# Editing a nanobody against a CdiI immunity protein

The starting design is a nanobody that sits across helices and a loop of its target, a bacterial CdiI immunity protein domain-containing protein. All structures and binding outcomes here are computed predictions, not measurements.

Target sequence: MSKDTILSKIDSVLLYFHNNSEPMAKTIYDKYFKLKSCIENDNLKYNLINGSVRAYLDAFNDWDNPILGTMGELEKNVALMIESNS

Starting nanobody: QVQLVETGGGLVQAGGSLRLSCAASGNTFSKYDMGWFRQAPGKQRELVAAIFPAGITYYADSVKGRFTISRDNTKGSVYLQMNSLKPEDTAVYYCAANLSDIDSGSTTYWGRGTQVTVSS

Backbone model:
Amino acid sequence: MSKDTILSKIDSVLLYFHNNSEPMAKTIYDKYFKLKSCIENDNLKYNLINGSVRAYLDAFNDWDNPILGTMGELEKNVALMIESNS
Amino acid sequence: QVQLVETGGGLVQAGGSLRLSCAASGNTFSKYDMGWFRQAPGKQRELVAAIFPAGITYYADSVKGRFTISRDNTKGSVYLQMNSLKPEDTAVYYCAANLSDIDSGSTTYWGRGTQVTVSS
Repeated sequence: MSKDTILSKIDSVLLYFHNNSEPMAKTIYDKYFKLKSCIENDNLKYNLINGSVRAYLDAFNDWDNPILGTMGELEKNVALMIESNS
Repeated sequence: QVQLVETGGGLVQAGGSLRLSCAASGNTFSKYDMGWFRQAPGKQRELVAAIFPAGITYYADSVKGRFTISRDNTKGSVYLQMNSLKPEDTAVYYCAANLSDIDSGSTTYWGRGTQVTVSS
């Protein structure tokens, strides 16, 4: 997955959780926002979003939410991006 | 359309193990979110475990550490390895497949279920 595709998918997650006042939704938003900044500044060292799908499902019970597929793809590809930088 | 067939249920003593299998027929299996749900008599159906196309997994707290979900995209199958079974795990177990897209929404397909009975 290209860097541009990763950034585009991060934007989809940020849009989905934008202005959501639920505590876990805010946590997910903040982590994805920081991740985007780290990628844009070539300062990505840790997978900040690891466990996001788990965190969502612990807090919300809609397993069929389309955003979960996007979040899962990002968890995997950000890990791969970090591995390729080491 | 996807058809789902569960196998592997049965009667087992507490502390025992079972492995459930779900064969999916039809479309591109690798794009589906796959899940195992269970429903005990008089209770609501609950999500037990899920596995997403990227390989990310989820487990309900009641089964975490005891159950393992896996998928074989070549065979179009999903599995639930159930260890350290307890009487509280007695339920009908359902395989579920979900295909979702941000633009087109989601569609969930259900299997017919397989009975798991754990005797004390």

Numbering runs sequentially along each chain, not by an antibody scheme. In the nanobody's second binding loop, CDR2, Phe52, Ile56 and Tyr58 cover a helical target patch that includes Val53, Leu57 and Leu68. Framework Phe37 joins CDR3's Ala96 and Asn98 around target Trp63, and framework Asp61 forms a salt bridge with target Arg54.

## Design 1

How does phenylalanine 52 to isoleucine, with serine 100 to glycine, rate for affinity: positive, negative or null?

Result: Strongly negative, the prediction says. Baseline Phe52 lies against target Val53, Leu57 and Leu68, and Ser100 against target Pro66. The variant has no reliable placement. Losing the ring or loosening CDR3 could be responsible.

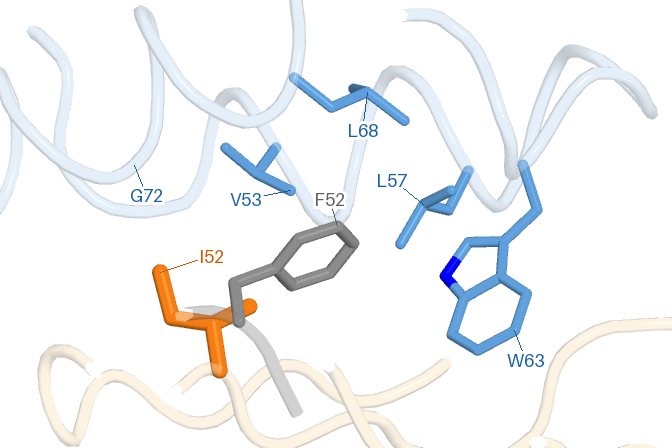
Phenylalanine 52 (gray) to isoleucine (orange), with target Val53, Leu57, Trp63 and Leu68 (blue). The close-ups each come from a single predicted structure, whose polar contacts are dashed; the text follows the consensus of the predictions, so the two can differ.

## Design 2

Would you estimate that isoleucine 56 to leucine strengthens, weakens or preserves binding?

Result: Weakens it greatly, by the computed estimate. Ile56 meets target Val53 and Gly72, whereas leucine leaves the docking uncertain. The two are equal in size, so where the side chain branches probably matters.

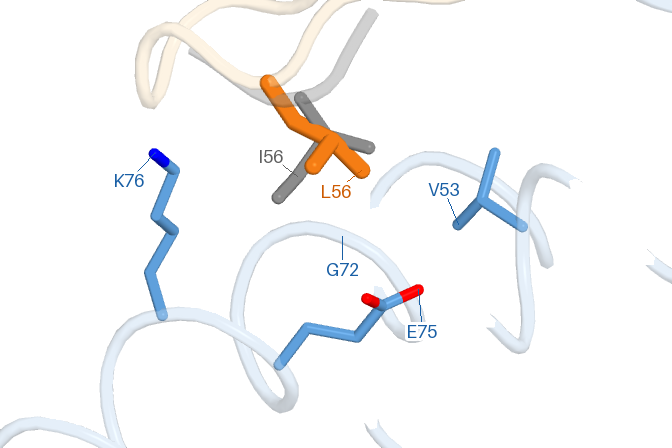
Isoleucine 56 to leucine, with target Val53, Gly72, Glu75 and Lys76.

## Design 3

What is the net effect on binding of serine 104 to threonine?

Result: Essentially none is predicted, and the baseline stays. Neither residue keeps a target contact at this CDR3 position.

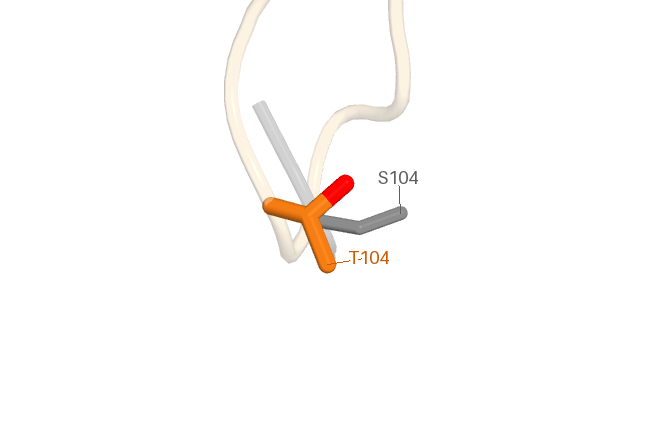
Serine 104 to threonine, with no target residue close enough to draw.

## Design 4

What happens to binding with alanine 97 to tyrosine and threonine 108 to tryptophan?

Result: It is expected to fall sharply. Both original CDR3 residues graze target Trp63, and Thr108 also brushes target Asp64. No dependable arrangement emerges, perhaps because the rings need more room.

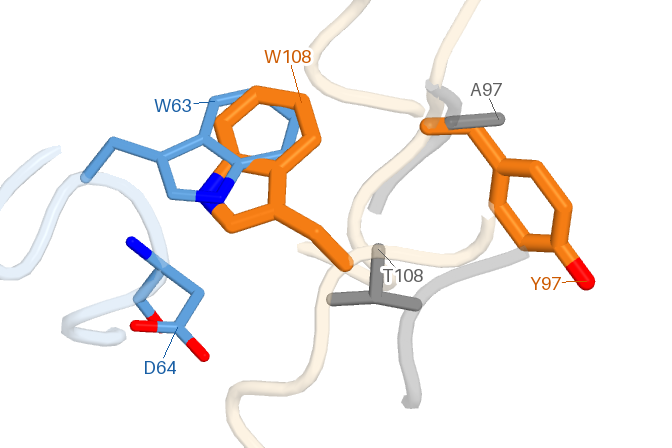
Alanine 97 to tyrosine and threonine 108 to tryptophan, overlaid on the earlier pose with target Trp63 and Asp64.

## Design 5

Is methionine 34 to phenylalanine, with isoleucine 56 to methionine, positive, negative or null for affinity?

Result: Strongly negative, as modelled. Met34 in CDR1 hardly reaches target Trp63, while Ile56 rests on target Val53 and Gly72. The variant cannot be placed reliably. Flexible methionine may fit the helix poorly, but either edit could be at fault.

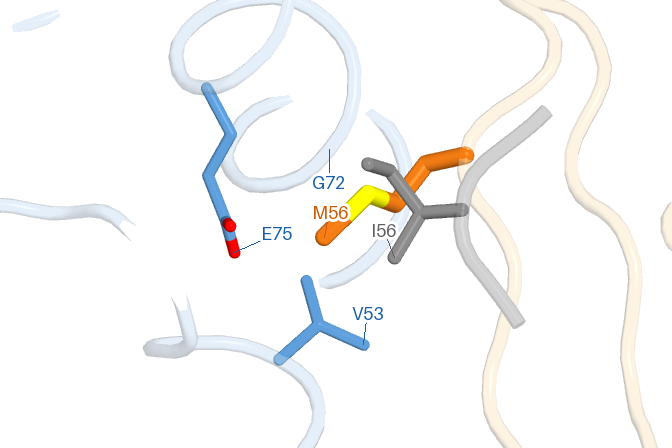
Isoleucine 56 to methionine, with target Val53, Gly72 and Glu75.

## Design 6

Does isoleucine 56 to valine strengthen, weaken or preserve binding?

Result: Strengthens it, by this prediction, and valine enters the baseline. Val56 keeps target Val53 and Gly72 and adds target Lys76. Like isoleucine, but unlike leucine or methionine, it branches next to the backbone. That compact shape seems to suit this surface.

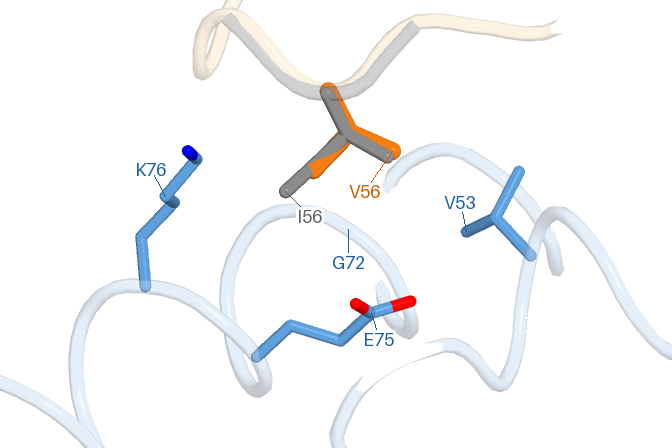
Isoleucine 56 to valine, with target Val53, Gly72, Glu75 and Lys76.

## Design 7

What net effect do alanine 54 to serine and threonine 57 to isoleucine have?

Result: A predicted gain in binding, and both CDR2 edits carry forward. Ala54 only skims target Gly72, Glu73 and Lys76, whereas Ser54 settles against the first two. Position 57 has no lasting contact either way. The contacts point to serine, but neither edit is tested alone.

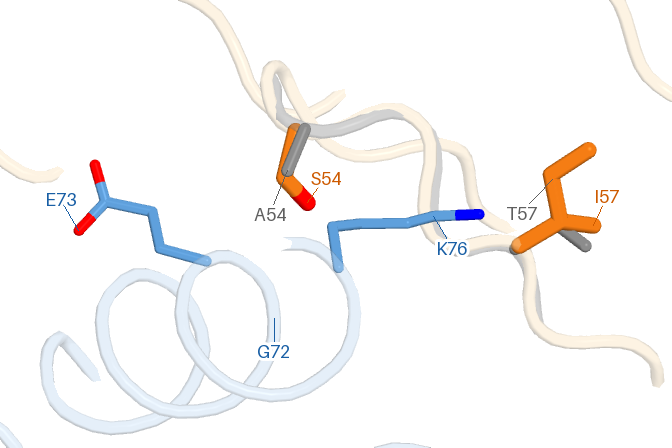
Alanine 54 to serine and threonine 57 to isoleucine, with target Gly72, Glu73 and Lys76.

## Design 8

What happens to binding with tyrosine 58 to methionine and asparagine 98 to tryptophan?

Result: It drops steeply in the prediction. Baseline Tyr58 leans on target Arg54 and Leu57 and hydrogen-bonds to target Asp58. Asn98 meets target Trp63 and Asp64. The variant's pose is uncertain: methionine lacks tyrosine's ring and hydroxyl, and tryptophan may crowd the target loop.

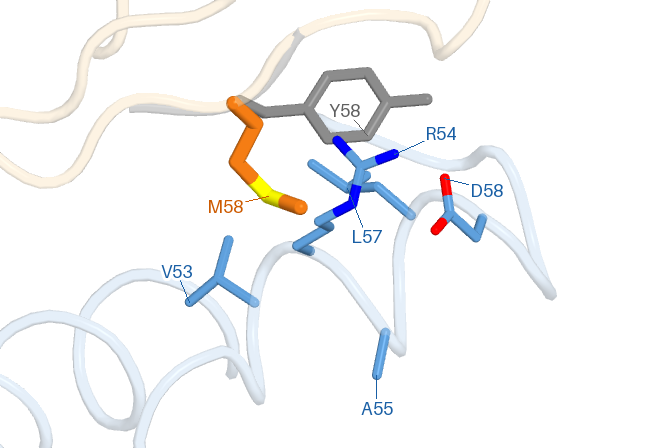
Tyrosine 58 to methionine, overlaid on the earlier pose with target Arg54, Leu57 and Asp58.

## Design 9

How would you rate aspartate 33 to tryptophan, tyrosine 58 to aspartate and threonine 108 to phenylalanine?

Result: Strongly negative for predicted affinity. CDR1's Asp33 rests on target Trp63, Thr108 grazes it, and Tyr58 bonds to target Asp58. No convincing complex emerges. An aspartate replacing Tyr58 could repel that target acid, and the new rings may not fit.

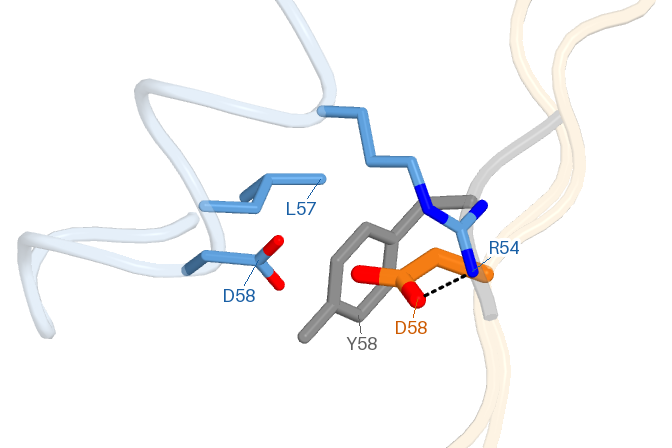
Tyrosine 58 to aspartate, with target Arg54, Leu57 and Asp58.

## Design 10

What is your best estimate for phenylalanine 52 to tyrosine with alanine 96 to threonine?

Result: Much weaker binding, as computed. Phe52 covers target Val53, Leu57 and Leu68, and Ala96 touches target Trp63. The variant lacks a trustworthy pose. Each edit brings a hydroxyl to a nonpolar contact, where burial may be costly.

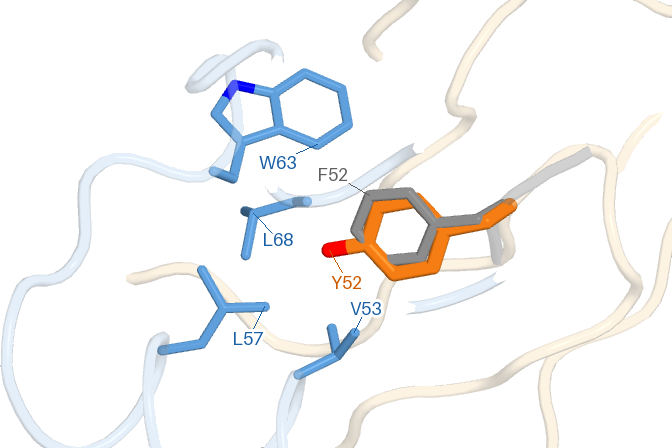
Phenylalanine 52 to tyrosine, overlaid on the earlier pose with target Val53, Leu57, Trp63 and Leu68.

## Design 11

What is the net effect of serine 54 to threonine?

Result: A large loss in predicted binding. Ser54 fits against target Gly72 and Glu73, but with threonine the placement becomes unreliable. Alanine and serine are both tolerated, suggesting there is no room for a branch.

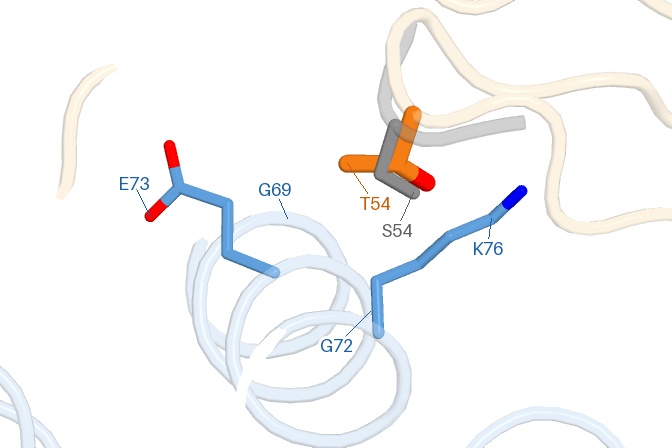
Serine 54 to threonine, with target Gly69, Gly72, Glu73 and Lys76.

## Design 12

What happens to binding with threonine 28 to asparagine and proline 53 to valine?

Result: It is predicted to rise, and both edits join the baseline. Neither position, in CDR1 and CDR2 respectively, holds a target contact before or after. Elsewhere, CDR3's Ile102 gains target Ile67. The effect may be indirect, and the contacts do not reveal how.

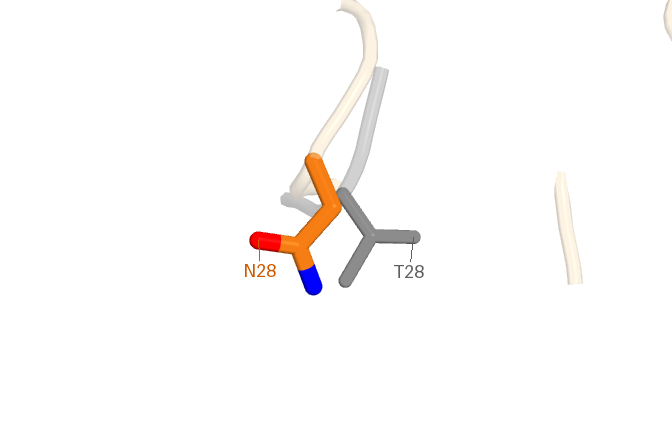
Threonine 28 to asparagine, with no target residue close enough to draw.

## Design 13

Are aspartate 101 to glycine and isoleucine 102 to valine together positive, negative or null?

Result: Negative for modelled affinity. Ile102 covers target Pro66 and Ile67, while Val102 only brushes Pro66, as does either residue at 101. Nanobody Ser100 also leaves that proline, and Ser106 loses its hydrogen bond to the backbone of target Asp64. Shorter reach or added flexibility may loosen CDR3.

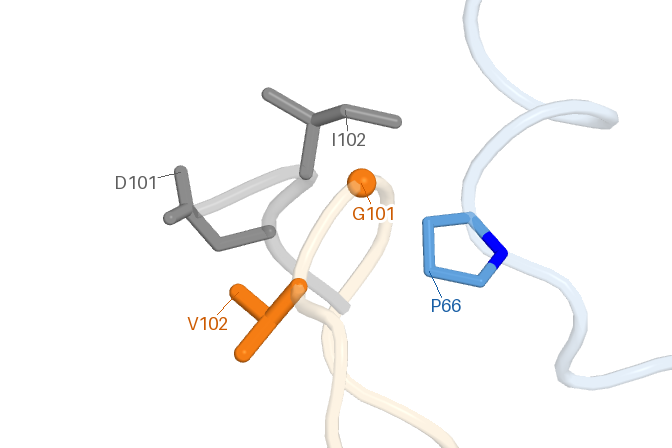
Aspartate 101 to glycine and isoleucine 102 to valine near target Pro66, with the old binder overlaid on the new pose.

## Design 14

Do phenylalanine 52 to isoleucine, tyrosine 58 to valine and serine 106 to tyrosine strengthen, weaken or preserve binding?

Result: They weaken it severely, by this prediction. The edits remove two rings from around target Leu57 and put a bulky one where Ser106 bonds to target Asp64. No clear pose remains, and the causes cannot be separated.

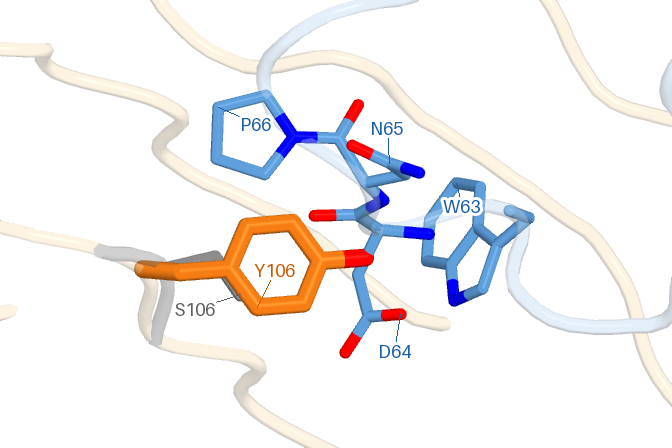
Serine 106 to tyrosine, overlaid on the earlier pose with target Trp63, Asp64, Asn65 and Pro66.

## Design 15

What net effect follows from alanine 97 to phenylalanine and serine 100 to phenylalanine?

Result: A large computed loss in binding. Ala97 grazes target Trp63 and Ser100 sits on target Pro66. With the rings, docking is uncertain, plausibly from crowding against the target loop.

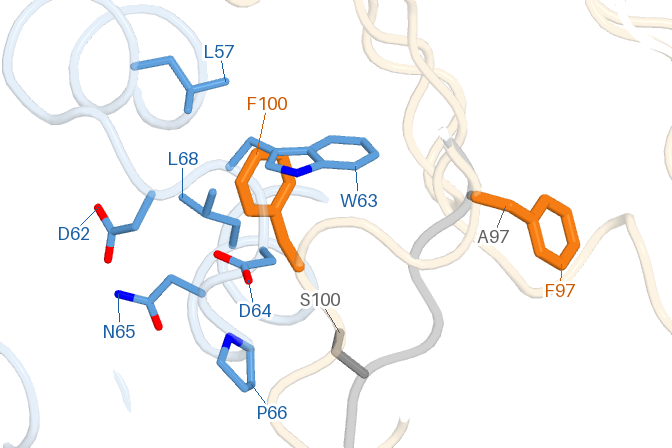
Alanine 97 and serine 100 to phenylalanine, overlaid on the earlier pose with target Trp63, Asp64 and Pro66.

## Design 16

What happens to binding with aspartate 33 to arginine?

Result: It is expected to go down sharply. Asp33 only skims target Trp63 in this baseline. Arg33 lies against that residue and hydrogen-bonds to its backbone, and nanobody Leu47 also reaches it. However, Ile102 loses target Pro66 and Ile67, and Ser106 its packing against target Asp64. These CDR3 losses may outweigh the gains.

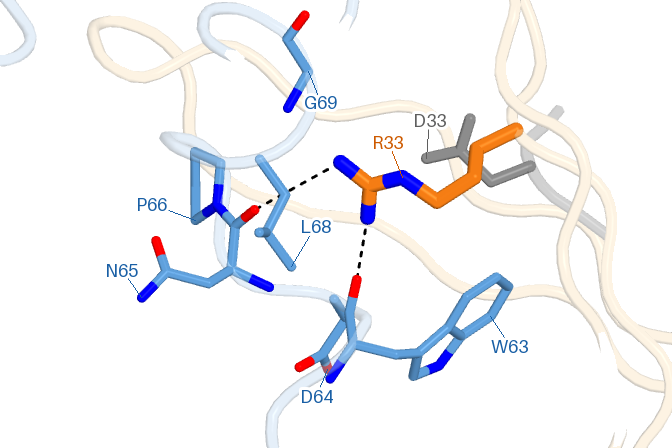
Aspartate 33 to arginine, with target Trp63, Asp64, Asn65 and Pro66.

## Design 17

How do aspartate 33 to arginine, aspartate 103 to tyrosine and serine 104 to threonine rate together?

Result: Positive for predicted affinity, and all three carry forward. Replacing Asp33's glancing contact, Arg33 rests on target Trp63 and bonds to the target backbone at Trp63 and Asn65. Ser106 again loses packing against target Asp64, but Ile102 keeps its contacts. Positions 103 and 104 make no steady contact before or after, so their edits may help CDR3 accommodate the arginine.

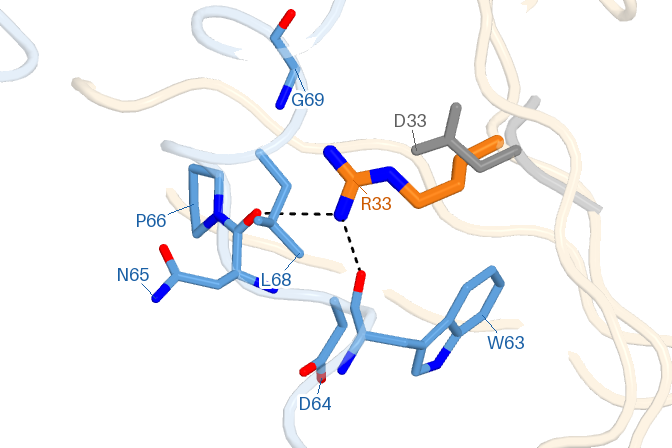
Aspartate 33 to arginine, with target Trp63, Asn65, Pro66 and Leu68.

## Design 18

Would you expect glycine 35 to leucine with glycine 105 to glutamate to strengthen, weaken or preserve binding?

Result: Weaken it, by the computed estimate, so the baseline stays. CDR1's Leu35 presses on target Trp63, which glycine hardly reaches, while CDR3's Glu105 loses a faint contact with target Pro66. Nanobody Arg33 and Ser106 gain contacts with target Asp64, and Thr108 with target Trp63. But nanobody Arg33, Ala50 and Ala96 stop packing against that tryptophan, suggesting that leucine displaces its existing partners.

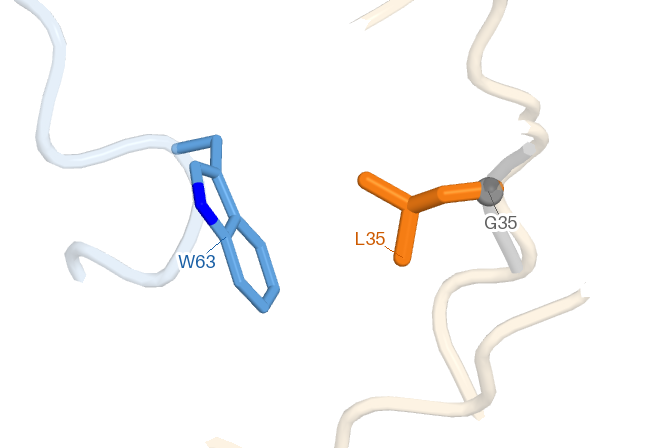
Glycine 35 to leucine, with target Trp63.

## What this target wants

Design 17 is the overall best, with predicted binding far better than the start. It carries Asn28, Arg33, Val53, Ser54, Val56, Ile57, Tyr103 and Thr104.

Final nanobody: QVQLVETGGGLVQAGGSLRLSCAASGNNFSKYRMGWFRQAPGKQRELVAAIFVSGVIYYADSVKGRFTISRDNTKGSVYLQMNSLKPEDTAVYYCAANLSDIYTGSTTYWGRGTQVTVSS

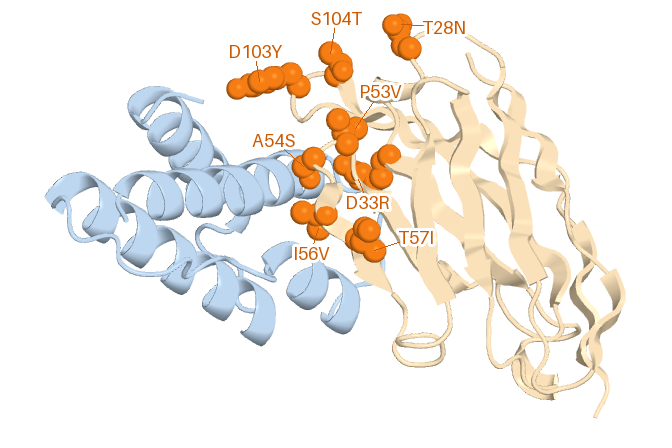
The final complex, with the target pale blue, the binder pale orange and side chains changed from the start as orange spheres.

Against the target's helices, the predictions favor aromatic Phe52 and Tyr58, a small unbranched residue at 54, and compact, branched valine at 56. Around target Trp63, they favor the nanobody's Phe37, Ala50, Ala96 and Asn98, with Gly35 and Ala97 left small. The nanobody's Ser100, Ile102 and Ser106 hold the neighboring stretch, from target Asp64 to Ile67. Arg33 adds hydrogen bonds to the target backbone, but is favored only alongside the edits at 103 and 104.

The predictions argue most directly against threonine at 54 and leucine at 56. Combined edits also caution against replacing Phe52 or Tyr58, shortening Ile102, or adding large rings where CDR3 meets the target loop.